Q: The target is an Rrf2 family transcriptional regulator from unclassified Spirochaetota, possibly just one domain of it.

Target sequence: MKMPTKLRYGLRFMANIAEYYGRNELISISHIAEEEQISNKYLEQIISSFVKAGFIKGNRGKGGGYKLIKDPKKISIYDISSALGEDMTFVPCVRGVKNCYRKAKKRCAVGDFWHEMSDQVVDLMKNRSLNDLLVKN

Starting minibinder sequence: SALALEKLDDETLEVLWIVEYFAEHIPPGDDGALFAAMAAAGVSTLDEFMRHLKREARRWVRRFRREQRRRRHHH

Folding the sequences together gives this model.
């Protein structure tokens, strides 16, 4: 199974840091990068997105790191994808984006089909949380 | 790491399979690819198509679990 690269690495990062949720410790970028085999450069992009989304918080300086600050039961797969800028709508115009590939001036029957399909996939993603990725012991 | 596919529950694997299906086979806005996939599945509505994909995802997960068990027996 193959999924969008950014989402795959984002899920791996978030699942890793979520193992430490509730502990009073910060997890270093280099630790996660080595453990998950993600390049430091790519991991920094992912971390920036999740800090902006309010999922993780960093501490500056030597010995710094990051921790999960939002309950993993309250972070869906959709929330992670959305924070990374992965557009899970399947046509630009489903969300009213200006880049309608059909150049339609208003909603059209083809856009309505894509809208319904996008909503179903989004709903599936919203019903699975970061906590579900940790799978029971 | 915590995100080994073998450790994810079946429902999560099904969702990820469906997301990957669209990424691989139905590029955003490709109406021709969508219609061709629906025709190949023998369906004519989006509800039928989504039910078809959910069934295919469940079949994939069952094969994945069988292969996972077989590998553990050989290792």
């Amino acid at each position: 199974m193959k999924m969008p690269t950014k989402l795959r690495y984002g899920l791996r990062f978030m699942a890793n840091i979520a193992e430490y949720y509730g502990r009073n410790e910060l997890i270093s970028i280099s630790h996660i990068a080595e453990e998950e085999q993600i390049s430091n450069k790519y991991l920094e992009q992912i971390i920036s997105s999740f800090v902006k989304a309010g999922f993780i918080k960093g501490n500056r300086g030597k010995g710094g790191g990051y921790k999960l600050i939002k309950d993993p039961k309250k972070i869906s797969i959709y929330d992670i994808s959305s924070a990374l800028g992965e557009d899970m709508t399947f046509v630009p115009c489903v969300r009213g984006v200006k880049n309608c590939y059909r150049k339609a001036k208003k909603r059209c029957a083809v856009g309505d089909f894509w809208h319904e399909m996008s909503d179903q996939v989004v709903d599936l993603m919203k019903n699975r949380s970061l906590n579900d990725l940790l799978v029971k012991n | 790491s915590a995100l080994a596919l073998e450790k994810l529950d079946d429902e999560t694997l099904e969702v990820l399979w469906i997301v990957e299906y669209f990424a691989e086979h139905i590029p955003p806005g490709d109406d021709g690819a969508l219609f061709a996939a629906m025709a190949a599945a023998g369906v004519s509505t989006l509800d039928e198509f989504m039910r078809h994909l959910k069934r295919e995802a469940r079949r994939w997960v069952r094969r994945f679990r069988r292969e996972q068990r077989r590998r553990r027996h050989h290792h």

A: All structures and binding effects discussed here are computed predictions, not measurements.

Q: What does the binder mutation Ile18Leu do?

A: It is predicted to be neutral and is not kept. Ile18, in the binder's first helix, rests against the target's Leu124. Leucine only grazes that residue, suggesting that close contact here matters little.

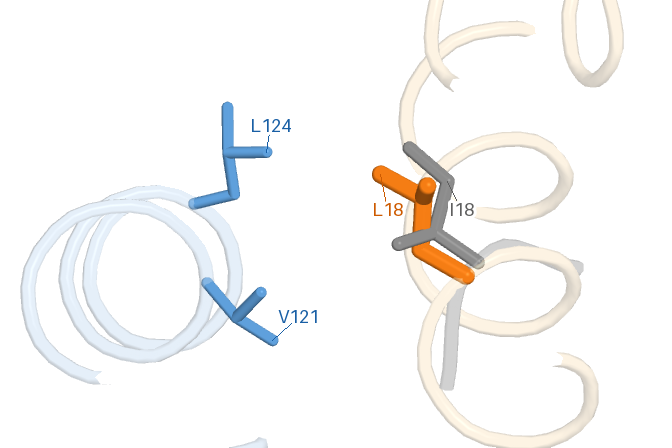
Ile18Leu near target Val121 and Leu124, with the old side chain gray, the new one orange and target residues blue. Throughout, dashed lines are the polar contacts of just the one model drawn; a bond that most other predictions lack is treated as absent in the text.

Q: What about Ala23Gly/Met50Ala?

A: The predicted effect is strongly negative, so the pair is dropped. Ala23 in the first helix originally meets target Pro4, and Met50 in the third meets target Gln120. The variant has no reliable binding pose. Both mutations remove packing surface, and glycine can loosen a helix, but their effects cannot be separated.

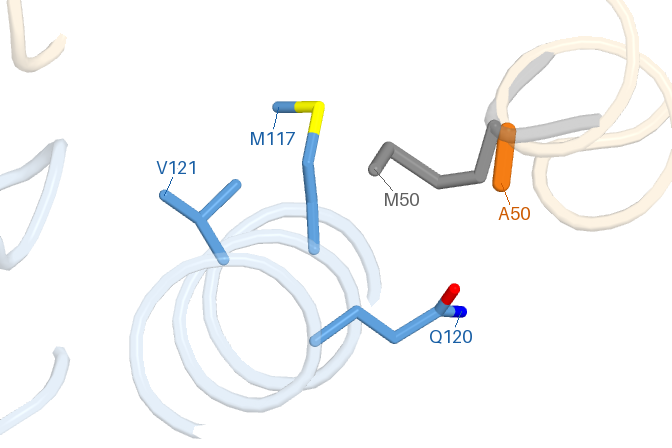
Met50Ala, with the variant overlaid on the earlier pose, near target Met117, Gln120 and Val121.

Q: How does Val15Ala fare?

A: It comes out behind in the prediction and is discarded. Val15, in the first helix, lies against target Leu124 and Arg128, while alanine reaches only Leu124. Valine's extra bulk probably matters, and a new hydrogen bond from binder Ser1 to target Glu19 does not compensate.

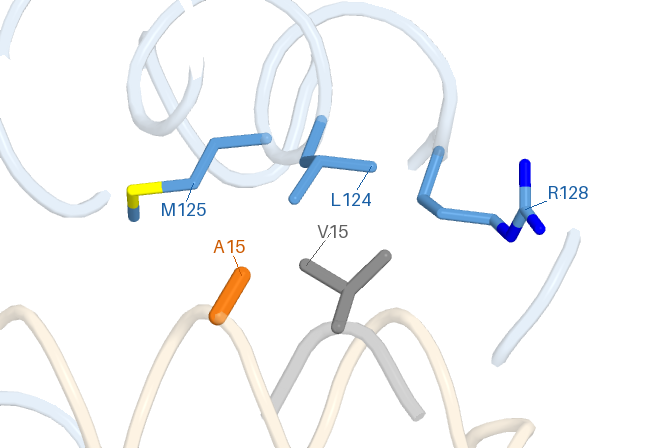
Val15Ala near target Leu124, Met125 and Arg128.

Q: And Leu3Phe?

A: Predicted binding is about the same, and leucine stays. In the binder's opening loop, Leu3 nestles among target Leu11, Arg12 and Leu133. The ring keeps only Arg12, and the contacts do not explain why that costs so little.

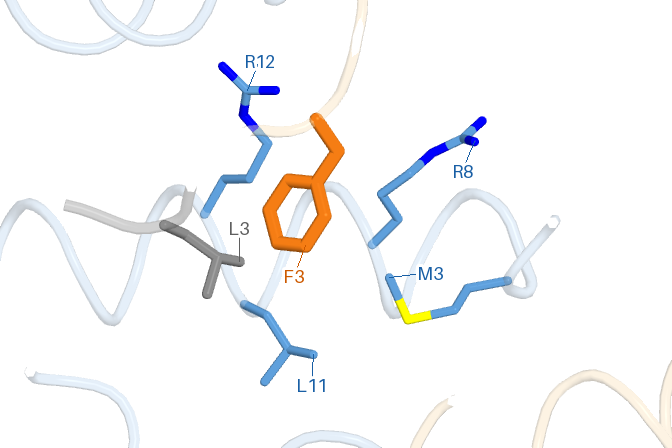
Leu3Phe, with the old binder overlaid on the new pose, near target Met3, Arg8, Leu11 and Arg12.

Q: What happens with Glu20Asp?

A: It is predicted to improve binding, making this the best design so far. Glu20, in the first helix, lies along target Met1, Lys2 and Met3 and hydrogen-bonds to the Met3 backbone. Aspartate keeps all this and also bonds to the Lys2 backbone. The shorter side chain may place its carboxylate better against the target's N-terminus.

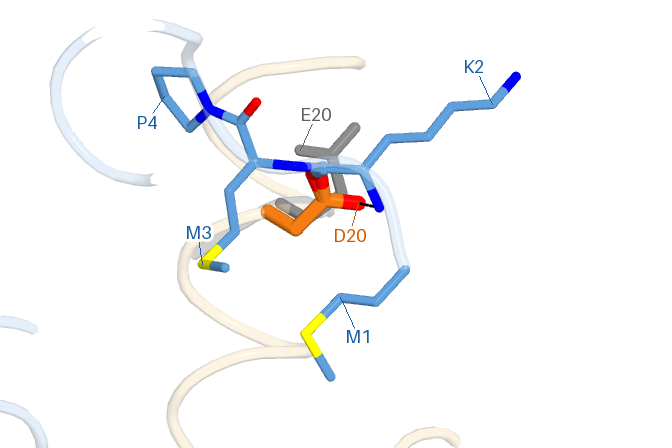
Glu20Asp near target Met1, Lys2, Met3 and Pro4.

Q: With Asp20 in place, what does Leu16Ile do?

A: It is predicted to impair binding and is left out. This first-helix position trades target Met1 for Leu11 while keeping Met3. Nearby contacts shift: binder Trp17 picks up target Met1, but binder Val15 and Ile18 lose target Arg128 and Leu124, respectively. Isoleucine's branching near the backbone may change how the helix sits.

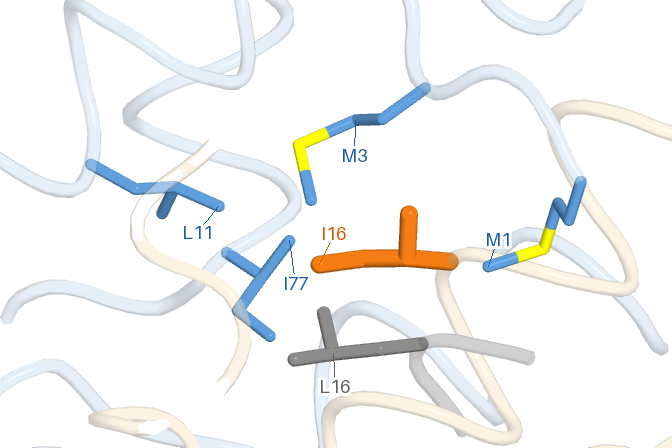
Leu16Ile near target Met1, Met3, Leu11 and Ile77.

Q: What about Ile18Thr?

A: The prediction shows little difference, so Ile18 remains. Like leucine, the smaller, polar threonine only brushes target Leu124, again suggesting a tolerant position.

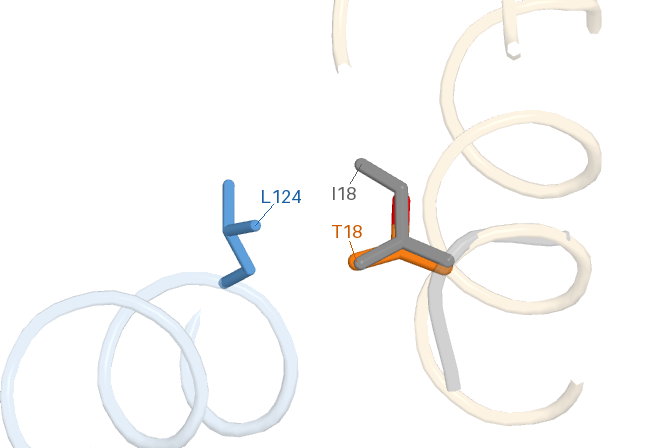
Ile18Thr near target Leu124.

Q: How does Asp47Ser turn out?

A: It is predicted to be deleterious and is not adopted. Asp47, in the third helix, lightly touches target Gln120 in the best design so far, while serine makes no lasting contact. Losing the carboxylate's reach or charge may matter, though so faint a contact explains little.

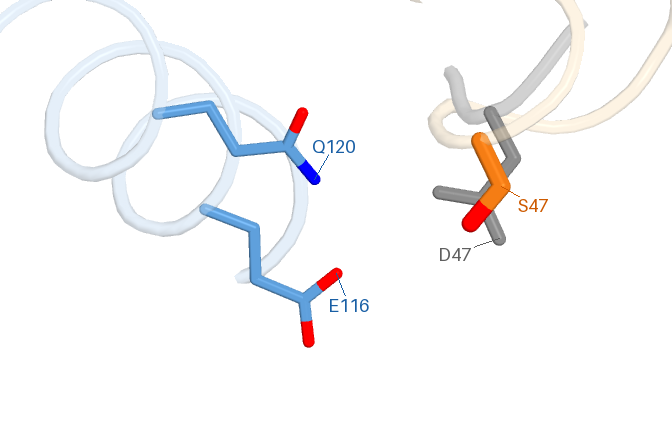
Asp47Ser near target Glu116 and Gln120.

Q: What comes of Lys7Trp/Leu34Asp?

A: The pair is predicted to destabilize the complex severely and is set aside. In the opening loop, Trp7 settles against target Val135, which lysine only skims. In the second helix, Leu34 covers target Phe113, Trp114 and Met117, whereas aspartate loses hold of them. Hydrogen bonds from binder Thr12 to target Arg128 and binder Asp31 to target Tyr101 also disappear. A charge facing that hydrophobic patch is a plausible cause, but neither mutation is tested alone.

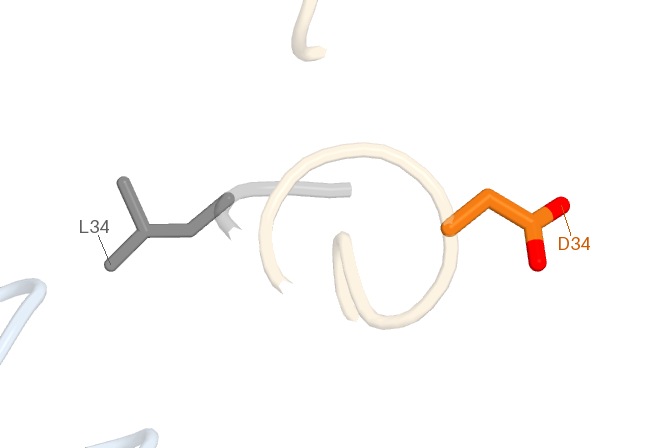
Leu34Asp, with the old binder overlaid on the new pose and no target residue close enough to draw.

Q: And Thr12Gln/Phe22Tyr?

A: This pair comes out far behind in the prediction and is also dropped. In the first helix, Thr12 hydrogen-bonds to target Arg128, and Phe22 sits among target Phe90, Met117 and Val121. The variant's pose is too uncertain to show what replaces these contacts.

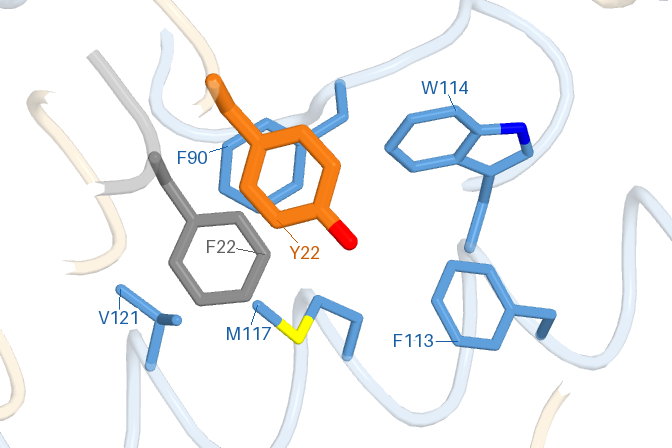
Phe22Tyr near target Phe90, Phe113, Trp114, Met117 and Val121.

Q: What does Phe22Tyr do alone?

A: Its predicted effect is negligible, and Phe22 stays. Tyrosine keeps the same target partners, so the site seems to have room for a hydroxyl. The previous trial's loss therefore probably comes from Thr12Gln or from the combination.

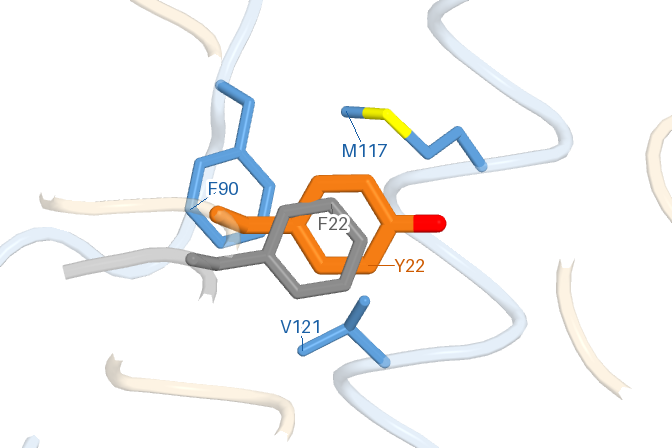
Phe22Tyr near target Phe90, Met117 and Val121.

Q: What about Ser1Lys?

A: It is predicted to be neutral and is not retained. Both residues merely graze target Glu36. The binder's tip may be too mobile for the opposite charges to pair steadily.

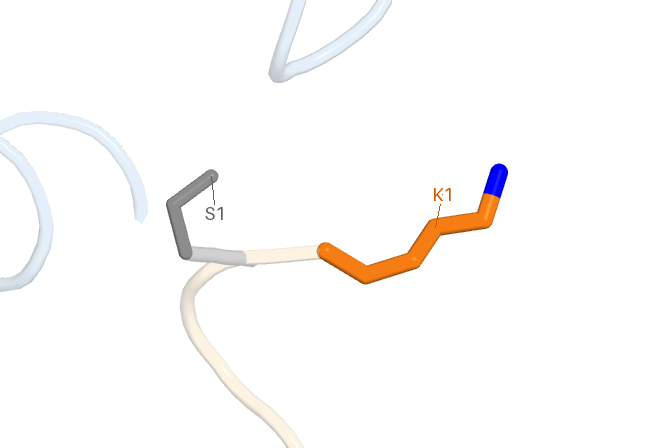
Ser1Lys, with the old binder overlaid on the new pose and no target residue close enough to draw.

Q: How does Leu46Pro fare?

A: The predicted effect is positive, and it joins Asp20 in the best design so far. Proline keeps leucine's contacts with target Phe113 and Glu116 but loses Met117. Meanwhile, binder Met50 gains target Val121, and binder Ile18 leaves target Leu124. Position 46 is near the start of the third helix, where proline's rigidity can be accommodated and may help seat the helix.

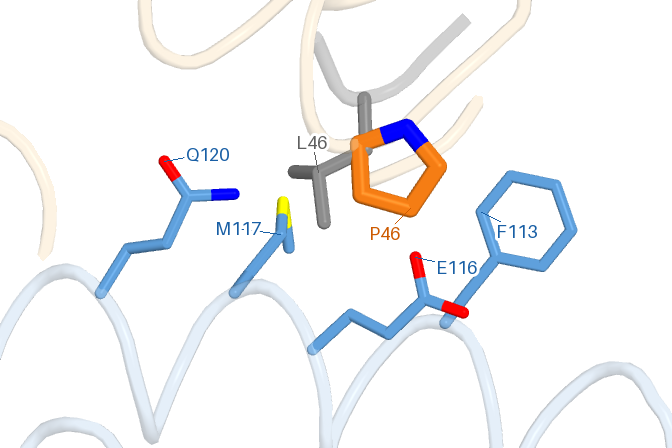
Leu46Pro near target Phe113, Glu116, Met117 and Gln120.

Q: What happens on adding Ala4Asp/Lys54Met?

A: The pair is predicted to be beneficial, and both are carried forward. Position 4, in the opening loop, has no persistent target contact before or after. Position 54, in the third helix, stays against target Leu124, where uncharged methionine may suit the hydrophobic surface better than lysine. Neither mutation can be credited individually.

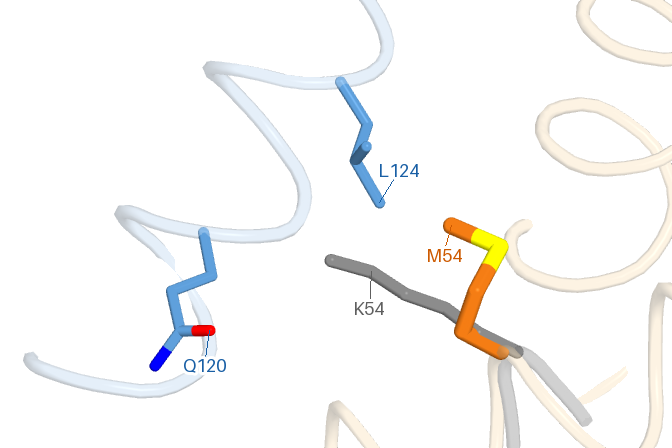
Lys54Met near target Gln120 and Leu124.

Q: And Asp31Ile?

A: It comes out level in the prediction, so aspartate stays. Asp31, in the second helix, hydrogen-bonds to target Tyr101 and Trp114 and forms a salt bridge with Arg102. Isoleucine instead leans on target Val110 and Trp114, with other contacts shifting too. Hydrophobic packing may offset the lost polar bonds.

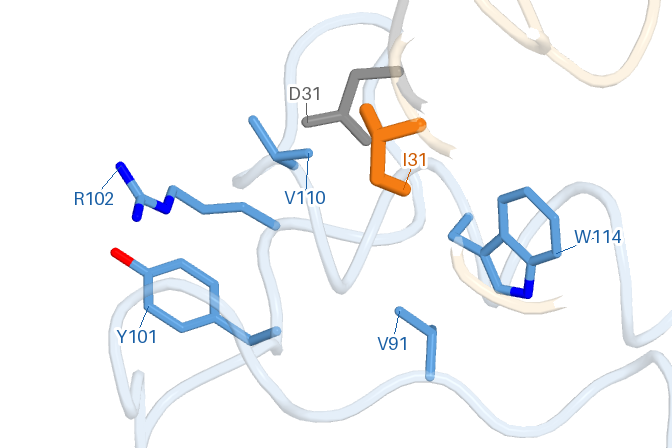
Asp31Ile near target Val91, Tyr101, Arg102, Val110 and Trp114.

Q: What does Phe35Val do?

A: Predicted binding hardly changes, and the mutation is not kept. Phe35, in the second helix, touches target Val110. The smaller valine loses that contact, which appears dispensable.

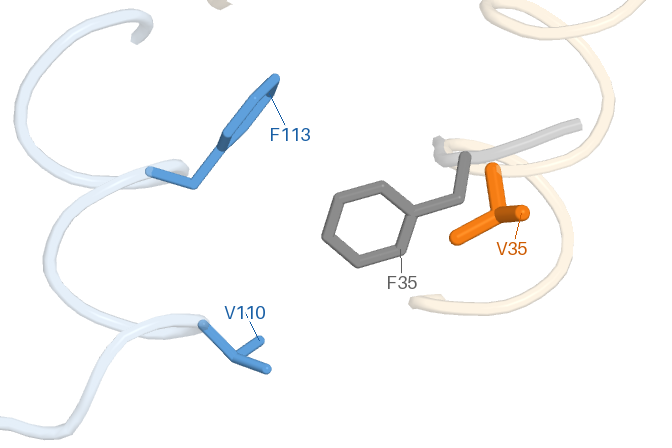
Phe35Val near target Val110 and Phe113.

Q: What about Phe35Trp?

A: This too is predicted to be neutral, leaving Phe35 in place. The larger ring reaches target Phe113 as well as Val110, while binder Glu11 loses its packing against target Arg128. Size seems to matter little at position 35.

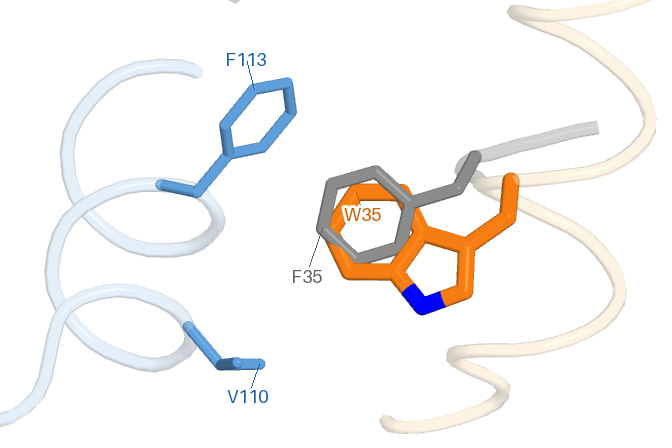
Phe35Trp near target Val110 and Phe113.

Q: Which design is best overall?

A: The one carrying Ala4Asp/Glu20Asp/Leu46Pro/Lys54Met. It comes out far ahead of the start in the prediction, with a confidently modelled interface.

Final sequence: SALDLEKLDDETLEVLWIVDYFAEHIPPGDDGALFAAMAAAGVSTPDEFMRHLMREARRWVRRFRREQRRRRHHH

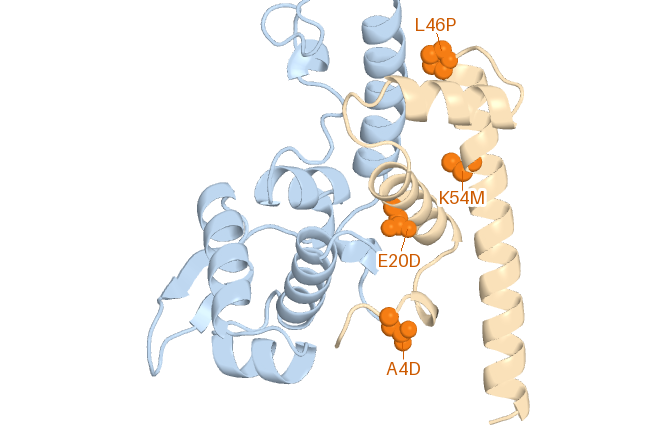
The final complex, with the target pale blue, the binder pale orange and side chains that differ from the start as orange spheres.

Q: What does this target want from a binder?

A: The predictions favor hydrophobic coverage of the target helix bearing Phe113, Trp114, Met117, Val121, Leu124 and Met125. The binder supplies this through Val15, Val19, an aromatic ring at 22, Leu34, Met50 and Met54, with proline preferred over leucine at 46. The evidence for positions 34, 50 and 54 comes from paired mutations, and Val19 is untested.

At the target's N-terminus, the predictions favor binder Leu16 beside the methionines and the short carboxylate of Asp20 against the backbone. They also favor binder Asp47 near target Gln120 and, less certainly, Thr12 near target Arg128. Binder positions 1, 3, 18, 31 and 35 tolerate the alternatives tried.

The predictions argue against shrinking Val15, putting isoleucine at 16 or serine at 47. They also disfavor trimming Ala23 and Met50 together and, by inference, placing a charge at 34 against the target's hydrophobic patch.